The target is adenylate kinase from Endopterygota.

Target sequence: MKKEAEEKLKAEELRRARAAADIPIIWILGGPGCGKGTQCAKIVEKYGFTHLSSGDLLRNEVASGSDKGRQLQAVMASGGLVSNDEVLSLLNDAIARAKGSSKGFLIDGYPRQKNQGVEFEARIAPADLALYFECSEDTMVQRIMARAAASSVKRDDDNEKTIRARLLTFKQNTNAILELYEPKTLTILQHLLLSFCLRVRYHSYN

Starting minibinder: MRTIRFRDDDLEIELESIGSAPDLERAARRFLESKGIDPDDSDALASAVVYLLGYLRGAELPDDEPFDPVA

Co-folded model of the target and the binder:
């Protein structure tokens, strides 16, 4: 009893000391077409927070013409998947570059699977918060199909059935992340998962 | 009882415990309501959560830029 209470107090003191020394790391989770906090990221940037998109980091590295960018482009052109190690390397480099000037980091596009969250925390830093932005499946389907219709390149896999199948995989992977990180997951999820109720409140209130 | 006072003197938020995301969400919703901002606006809520988390971690936030979730 006393020993357990002392251990909890000591652990809390270490957490507070680390938090005072470290800047926050926040994961942004959300499905395609859901508006994964892009506006939130713009808002908080004026307060000194840094938004890092894994997709943007990849595209910028490819566009830079660096040796790494050429290697990444070759993998993607062959239909391959960029390795988790490469994505983490880009994220770690971007965090290290901005750590001295940033008040905190919003990580967008990563993790997408449970194991990626574990690897991020092992190699970079513990996440302080996971923000989950969820909208209805119908809204995501509509936005994905609208984006495809506006594209000059038509794809055979741009039909509703294929899109809904990809969204199911996304939901399963995201749920595994949310379960693993439940104590530090902010559940905008509770309001977005009840999309009927949230949608009615959002439209009728605003 | 721990108390957080923001630069905006219209608001004092008492934070009895911020040990979890639900506690932070509750504080963020009260913060938005005190400013007349819809706490169900997802971007505003997320922005308030990020802002308060930074504040609680001792980040020196701009004094001349009060929280405003309208970009």
């Amino acid at each position: 009893m006393k020993k357990e209470a002392e251990e909890k107090l000591k652990a809390e003191e270490l957490r507070r000391a680390r938090a005072a020394a470290d800047i926050p790391i926040i994961w942004i989770l959300g499905g395609p077409g859901c508006g994964k906090g892009t506006q939130c990221a713009k808002i908080v940037e004026k307060y000194g927070f840094t938004h890092l998109s894994s997709g943007d980091l990849l595209r910028n590295e490819v566009a830079s013409g660096s040796d790494k960018g050429r290697q990444l482009q070759a993998v993607m052109a062959s239909g391959g998947l960029v390795s988790n190690d490469e994505v983490l390397s880009l994220l770690n480099d971007a965090i290290a570059r901005a750590k001295g000037s940033s008040k905190g980091f919003l990580i967008d596009g990563y993790p997408r699977q449970k194991n990626q969250g574990v690897e991020f925390e092992a190699r970079i830093a513990p996440a302080d918060l996971a923000l989950y932005f969820e909208c209805s499946e119908d809204t995501m389907v509509q936005r994905i199909m609208a984006r495809a219709a506006a594209s000059s390149v038509k794809r055979d896999d741009d039909n509703e059935k294929t899109i809904r199948a990809r969204l199911l995989t996304f939901k399963q992977n995201t749920n595994a992340i949310l379960e693993l990180y439940e104590p530090k997951t902010l559940t905008i999820l509770q309001h977005l998962l009840l999309s009927f109720c949230l949608r009615v409140r959002y439209h009728s209130y605003n | 009882m721990r108390t957080i006072r923001f630069r905006d003197d219209d608001l004092e938020i008492e934070l009895e415990s911020i040990g979890s995301a639900p506690d932070l969400e509750r504080a963020a919703r009260r913060f938005l309501e005190s400013k007349g901002i819809d706490p169900d606006d997802s971007d505003a809520l997320a922005s308030a959560v990020v802002y308060l988390l930074g504040y609680l971690r001792g980040a020196e936030l701009p004094d001349d830029e009060p929280f405003d979730p309208v970009a």

All structures and binding outcomes here are computed predictions, not measurements.

Q: Is the binder with Ala46 to Ile predicted to bind better than the starting design, worse, or the same?

A: Better, and it becomes the parent sequence. In the binder's second helix, alanine meets target Cys40 and Phe133. Isoleucine keeps Phe133 and reaches Gln39, Ile43 and Ile188, probably filling this largely hydrophobic patch more fully. The pose shifts, costing some nonpolar contacts but giving binder Asp43 a hydrogen bond to target Gln39 and a salt bridge to Lys42.

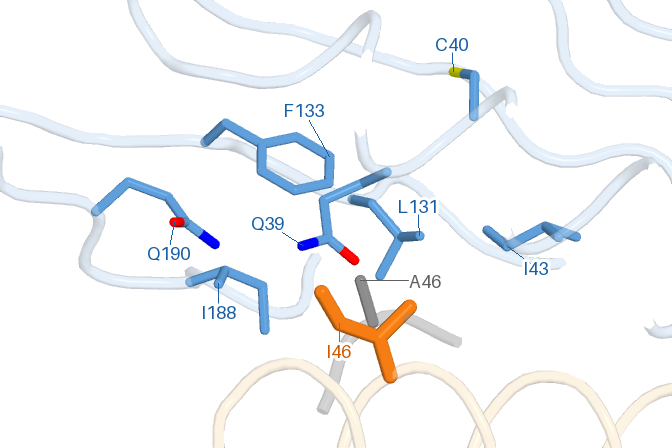
Ala46 to Ile near target Gln39, Ile43, Phe133 and Ile188, with the old side chain gray, the new one orange and target residues blue. Throughout, dashed lines are the polar contacts of just the one model drawn; some don't hold up in repeat predictions, and the text doesn't count them.

Q: Would Leu24 to Phe, Val50 to Arg and Pro66 to Phe strengthen the modelled grip?

A: No, they weaken it greatly, and the variant cannot be placed reliably. In the parent sequence, Leu24 meets target Leu129, Pro66 meets target Lys46 and Tyr47, and Val50 nestles against target Ile43, Tyr47 and Phe49. Burying arginine's charge there is plausibly costly, though either bulky phenylalanine could also contribute.

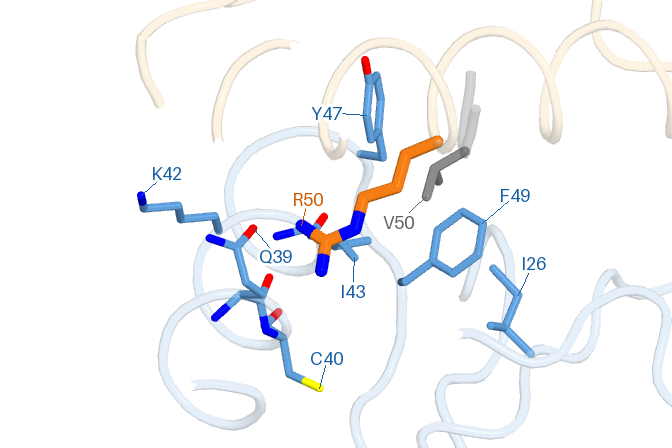
Val50 to Arg, laid onto the earlier pose, near target Ile43, Tyr47 and Phe49.

Q: Are Gly54 to Ala and Ala59 to Val expected to enhance or reduce affinity?

A: To enhance it, and both swaps carry forward. Binder position 54 still only grazes target Pro24, while loop residue 59 now rests against target Lys103, which it previously just brushed. Alanine may steady the second helix and valine may improve packing, but this trial cannot separate their effects.

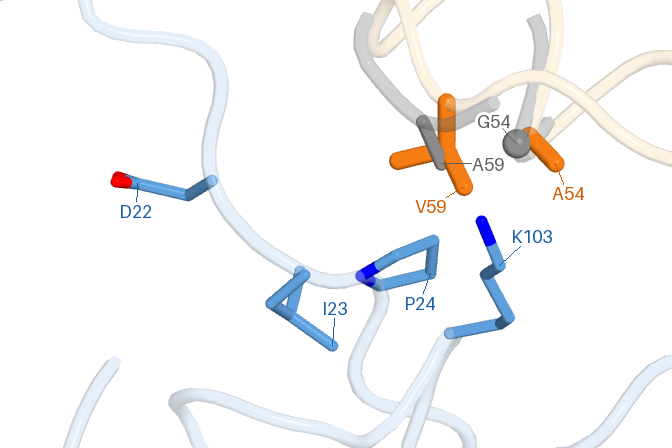
Ala59 to Val and Gly54 to Ala near target Pro24 and Lys103.

Q: Does Ser42 to Val do anything to predicted binding?

A: Not really, so serine stays. In the second helix it skims target Ile188 and Leu189, whereas valine lies against Leu192 and Leu193. The added hydrophobic contact brings no evident benefit.

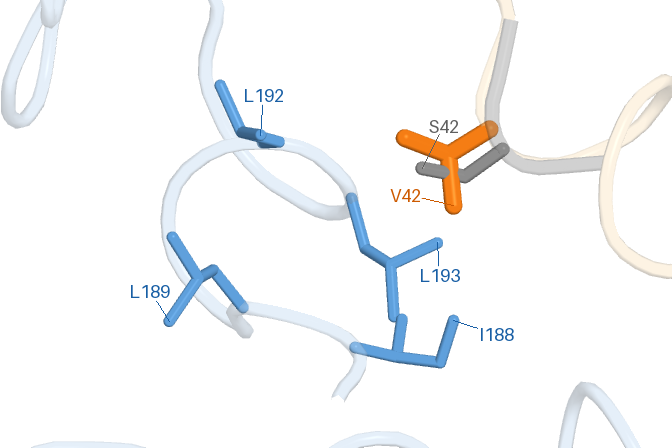
Ser42 to Val near target Ile188, Leu189, Leu192 and Leu193.

Q: Weaker or stronger in prediction: the binder with Asp63 to Val?

A: Neither, and the swap is dropped. The loop aspartate has no lasting partner, while valine reaches target Tyr47, perhaps too peripherally to matter.

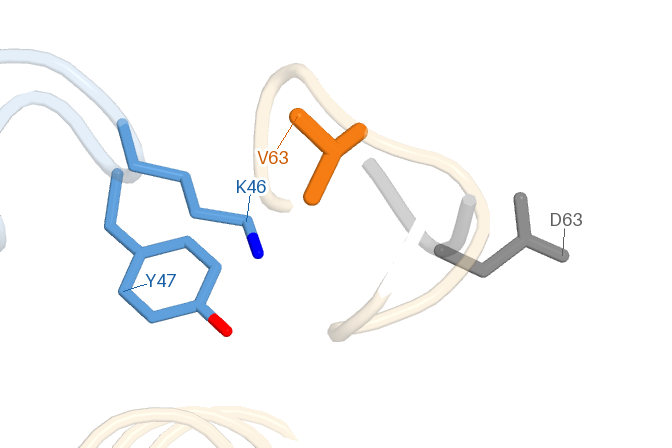
Asp63 to Val near target Lys46 and Tyr47, with the old binder laid onto the new pose.

Q: With Glu33 to Arg, Ser42 to Val and Glu60 to His, is computed binding better, worse, or the same?

A: About the same, so the parent sequence stands. Binder position 33 stays off the interface, and Val42 only brushes target Ile188. Histidine makes a backbone hydrogen bond to target Lys103, which glutamate merely grazed, but such a bond needs no particular side chain.

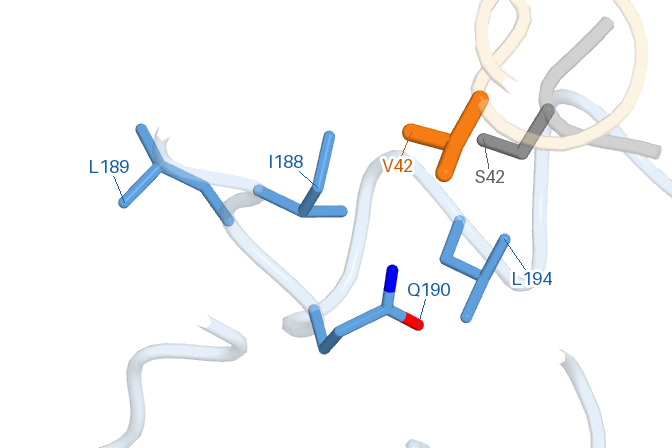
Ser42 to Val near target Ile188 and Leu189.

Q: Would Met1 to Glu, Pro22 to Lys and Val70 to Asp tighten the predicted grip?

A: No, it stays roughly where it was, and none is kept. Binder positions 1 and 70 engage nothing steadily, and position 22, in the first helix, trades a glancing touch on target Pro183 for one on Glu182. The new charges find no firm partners.

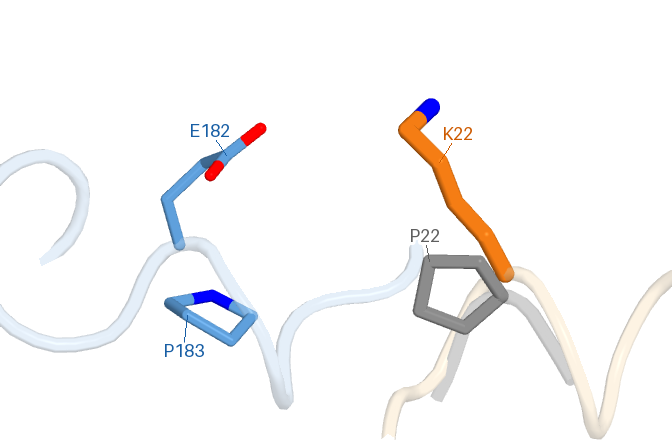
Pro22 to Lys near target Glu182 and Pro183.

Q: Should we expect Ser17 to Glu, Ile18 to Arg and Gly19 to Pro to raise or lower affinity?

A: The prediction is a rise, and all three join the parent sequence. None of the old loop residues holds the target, but Arg18 forms salt bridges with target Asp22 and Asp128. That pairing is the likeliest explanation, although binder Glu17 and Pro19 might help shape the loop without making contact.

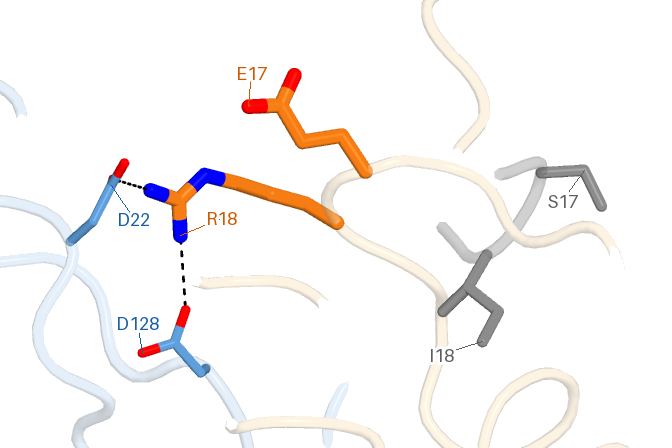
Ile18 to Arg and Ser17 to Glu near target Asp22 and Asp128, with the old binder laid onto the new pose.

Q: Does Arg7 to Pro change modelled binding at all?

A: Not really, and arginine stays. Neither residue at this first-strand position has a steady target contact, which may explain the indifference.

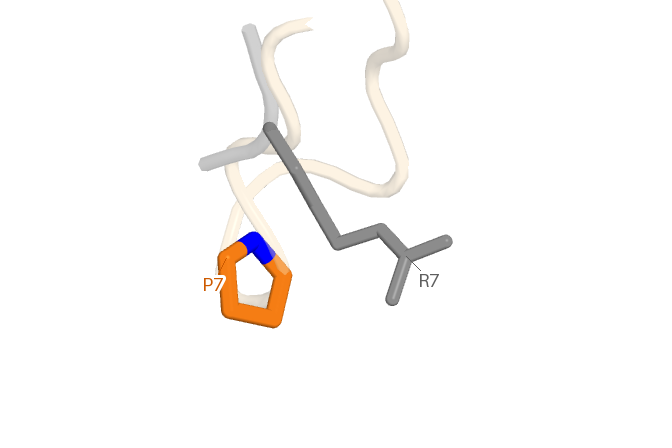
Arg7 to Pro, with the old binder laid onto the new pose and no target residue close enough to draw.

Q: Weaker or stronger, as computed: the binder with Arg29 to Lys, Asp43 to Leu and Arg57 to Tyr?

A: Weaker, so these are dropped. Binder position 29 is off the interface. Leucine cannot keep aspartate's polar links to target Gln39 and Lys42. Tyrosine still lies along target Asp22 and Pro24, but replaces arginine's salt bridge to Asp128 with a hydrogen bond. Binder Arg18 also loses its bridge to target Asp22. Lost charge pairing probably underlies the decline.

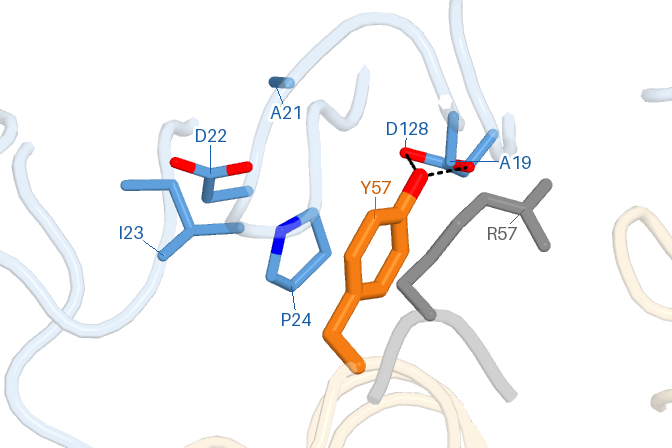
Arg57 to Tyr near target Asp22, Ile23, Pro24 and Asp128.

Q: Do Ile46 to Ala, Val50 to Met and Val70 to Pro leave predicted binding better, worse, or the same?

A: Far worse, and the parent sequence stands. Alanine gives up isoleucine's hold on target Ile43 and Phe133, undoing the first trial's swap. Methionine keeps valine's partners and adds target Ile26 and Leu131, while proline loses a faint touch on target Lys46. The pose shifts, and binder Arg18 loses its bridge to target Asp22. Shrinking position 46 probably hurts, but methionine's share is unclear.

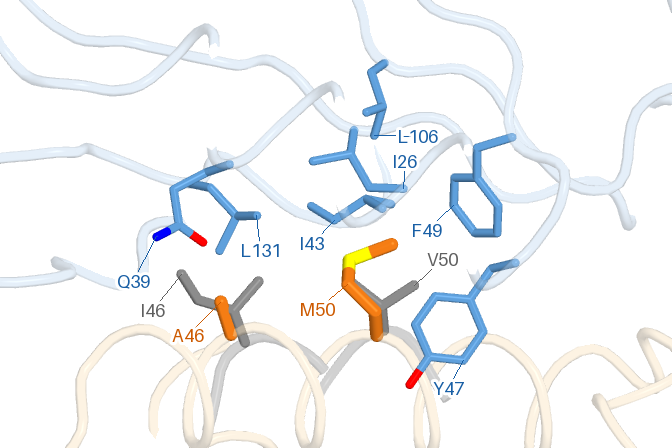
Val50 to Met and Ile46 to Ala near target Ile26, Ile43, Tyr47 and Phe49.

Q: Would Ala21 to Ile, Leu61 to Tyr and Val70 to Ile strengthen the computed grip?

A: No, they weaken it, and none is kept. In the first helix, Ala21 makes a backbone-to-backbone hydrogen bond with target Pro183. Isoleucine loses it as the pose shifts, perhaps because its bulk holds the backbones apart. Binder Tyr61 gains a hydrogen bond to target Tyr47's backbone and binder Ile70 reaches target Lys42, apparently without compensating.

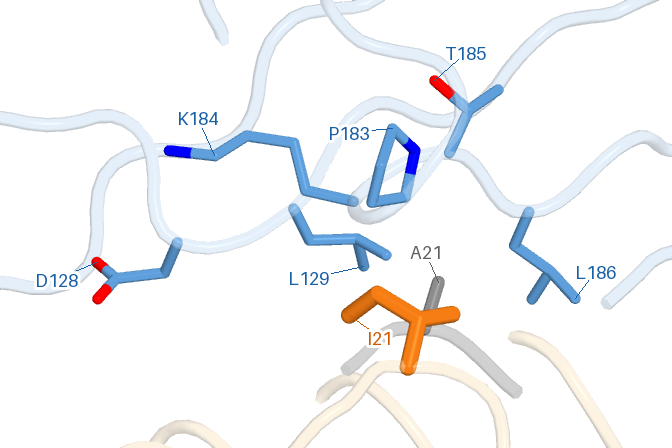
Ala21 to Ile near target Leu129, Pro183, Lys184 and Leu186.

Q: Are Arg18 to Leu, Ser47 to Glu and Asp63 to Tyr expected to enhance or reduce affinity?

A: To reduce it, so they are discarded. Leucine forfeits arginine's salt bridges to target Asp22 and Asp128. Glutamate loses one of serine's hydrogen bonds to target Tyr47 but pairs with target Lys46, while binder position 63 stays unengaged. Losing arginine is the leading suspect, though it is not tested alone.

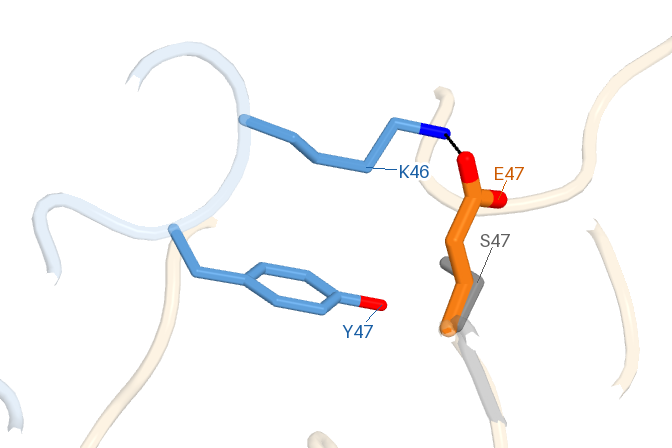
Ser47 to Glu near target Lys46 and Tyr47.

Q: Does Asp64 to Val do anything to computed binding?

A: Not really, and aspartate stays. This loop position goes from having no steady partner to leaning on target Lys46, a contact that may be too exposed to count.

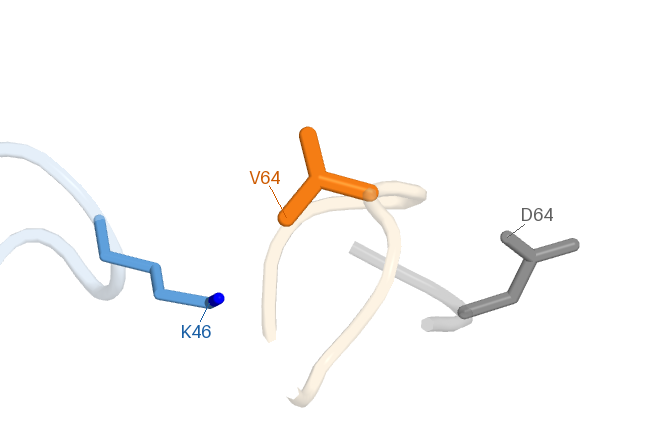
Asp64 to Val near target Lys46, with the old binder laid onto the new pose.

Q: Weaker or stronger, as modelled: the binder with Glu60 to His alone?

A: Neither, so glutamate remains. Binder Leu53 slips off target Pro24, but the loop's backbone hydrogen bond to target Lys103 survives, suggesting that this side chain matters little.

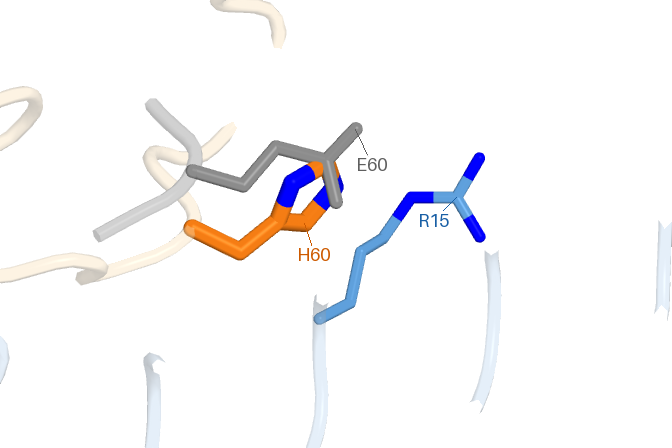
Glu60 to His near target Arg15.

Q: Is the Asp23 to Glu variant predicted to bind better than the parent sequence, worse, or the same?

A: About the same, and it is not kept. Neither acidic residue engages the target from this first-helix position. Binder Ser47 loses a hydrogen bond to target Tyr47 at no evident cost.

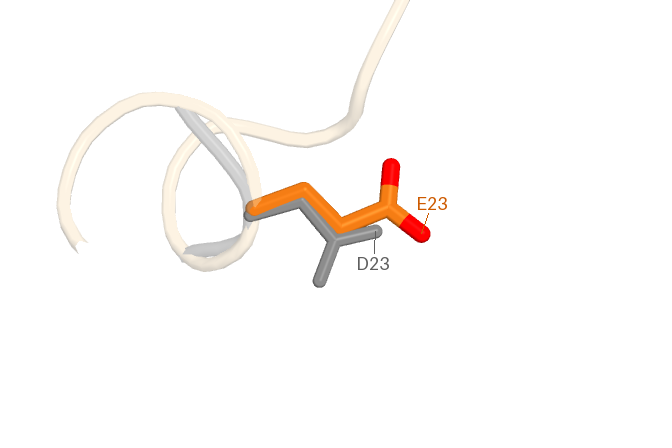
Asp23 to Glu, with the old binder laid onto the new pose and no target residue close enough to draw.

The best design carries Ser17 to Glu, Ile18 to Arg, Gly19 to Pro, Ala46 to Ile, Gly54 to Ala and Ala59 to Val. It is predicted to bind far better than the start, with a confidently modelled interface.

Final sequence: MRTIRFRDDDLEIELEERPSAPDLERAARRFLESKGIDPDDSDALISAVVYLLAYLRGVELPDDEPFDPVA

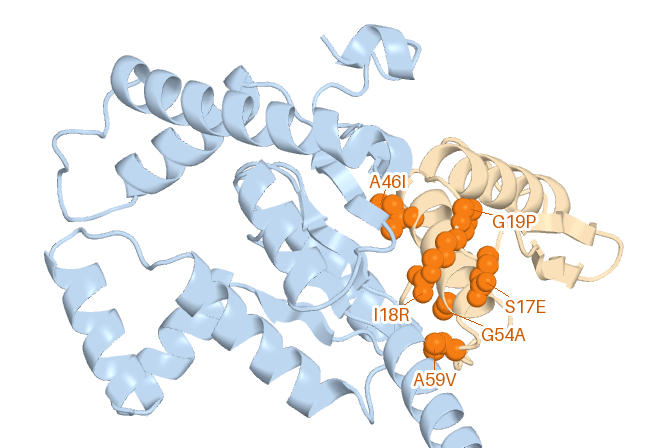
The final complex, with the target pale blue, the binder pale orange and side chains that differ from the start as orange spheres.

The predictions favor a hydrophobic face on the binder's second helix: Ile46 against target Ile43, Phe133 and Ile188, and Val50 against target Ile43, Tyr47 and Phe49. Around it they favor complementary charges, with binder Arg18 and Arg57 at the target's Asp22 and Asp128 patch, and binder Asp43 facing target Lys42. A small binder Ala21 appears to suit the close approach to target Pro183, and binder Ala54 and Val59 help as a pair. Of these preferences, only Ile46 is tested alone.

They argue against charge at binder position 50, bulk at 21, shrinking 46 and removing the flanking salt bridges. Extra hydrophobic contacts at binder positions 42, 63 and 64 bring no predicted gain.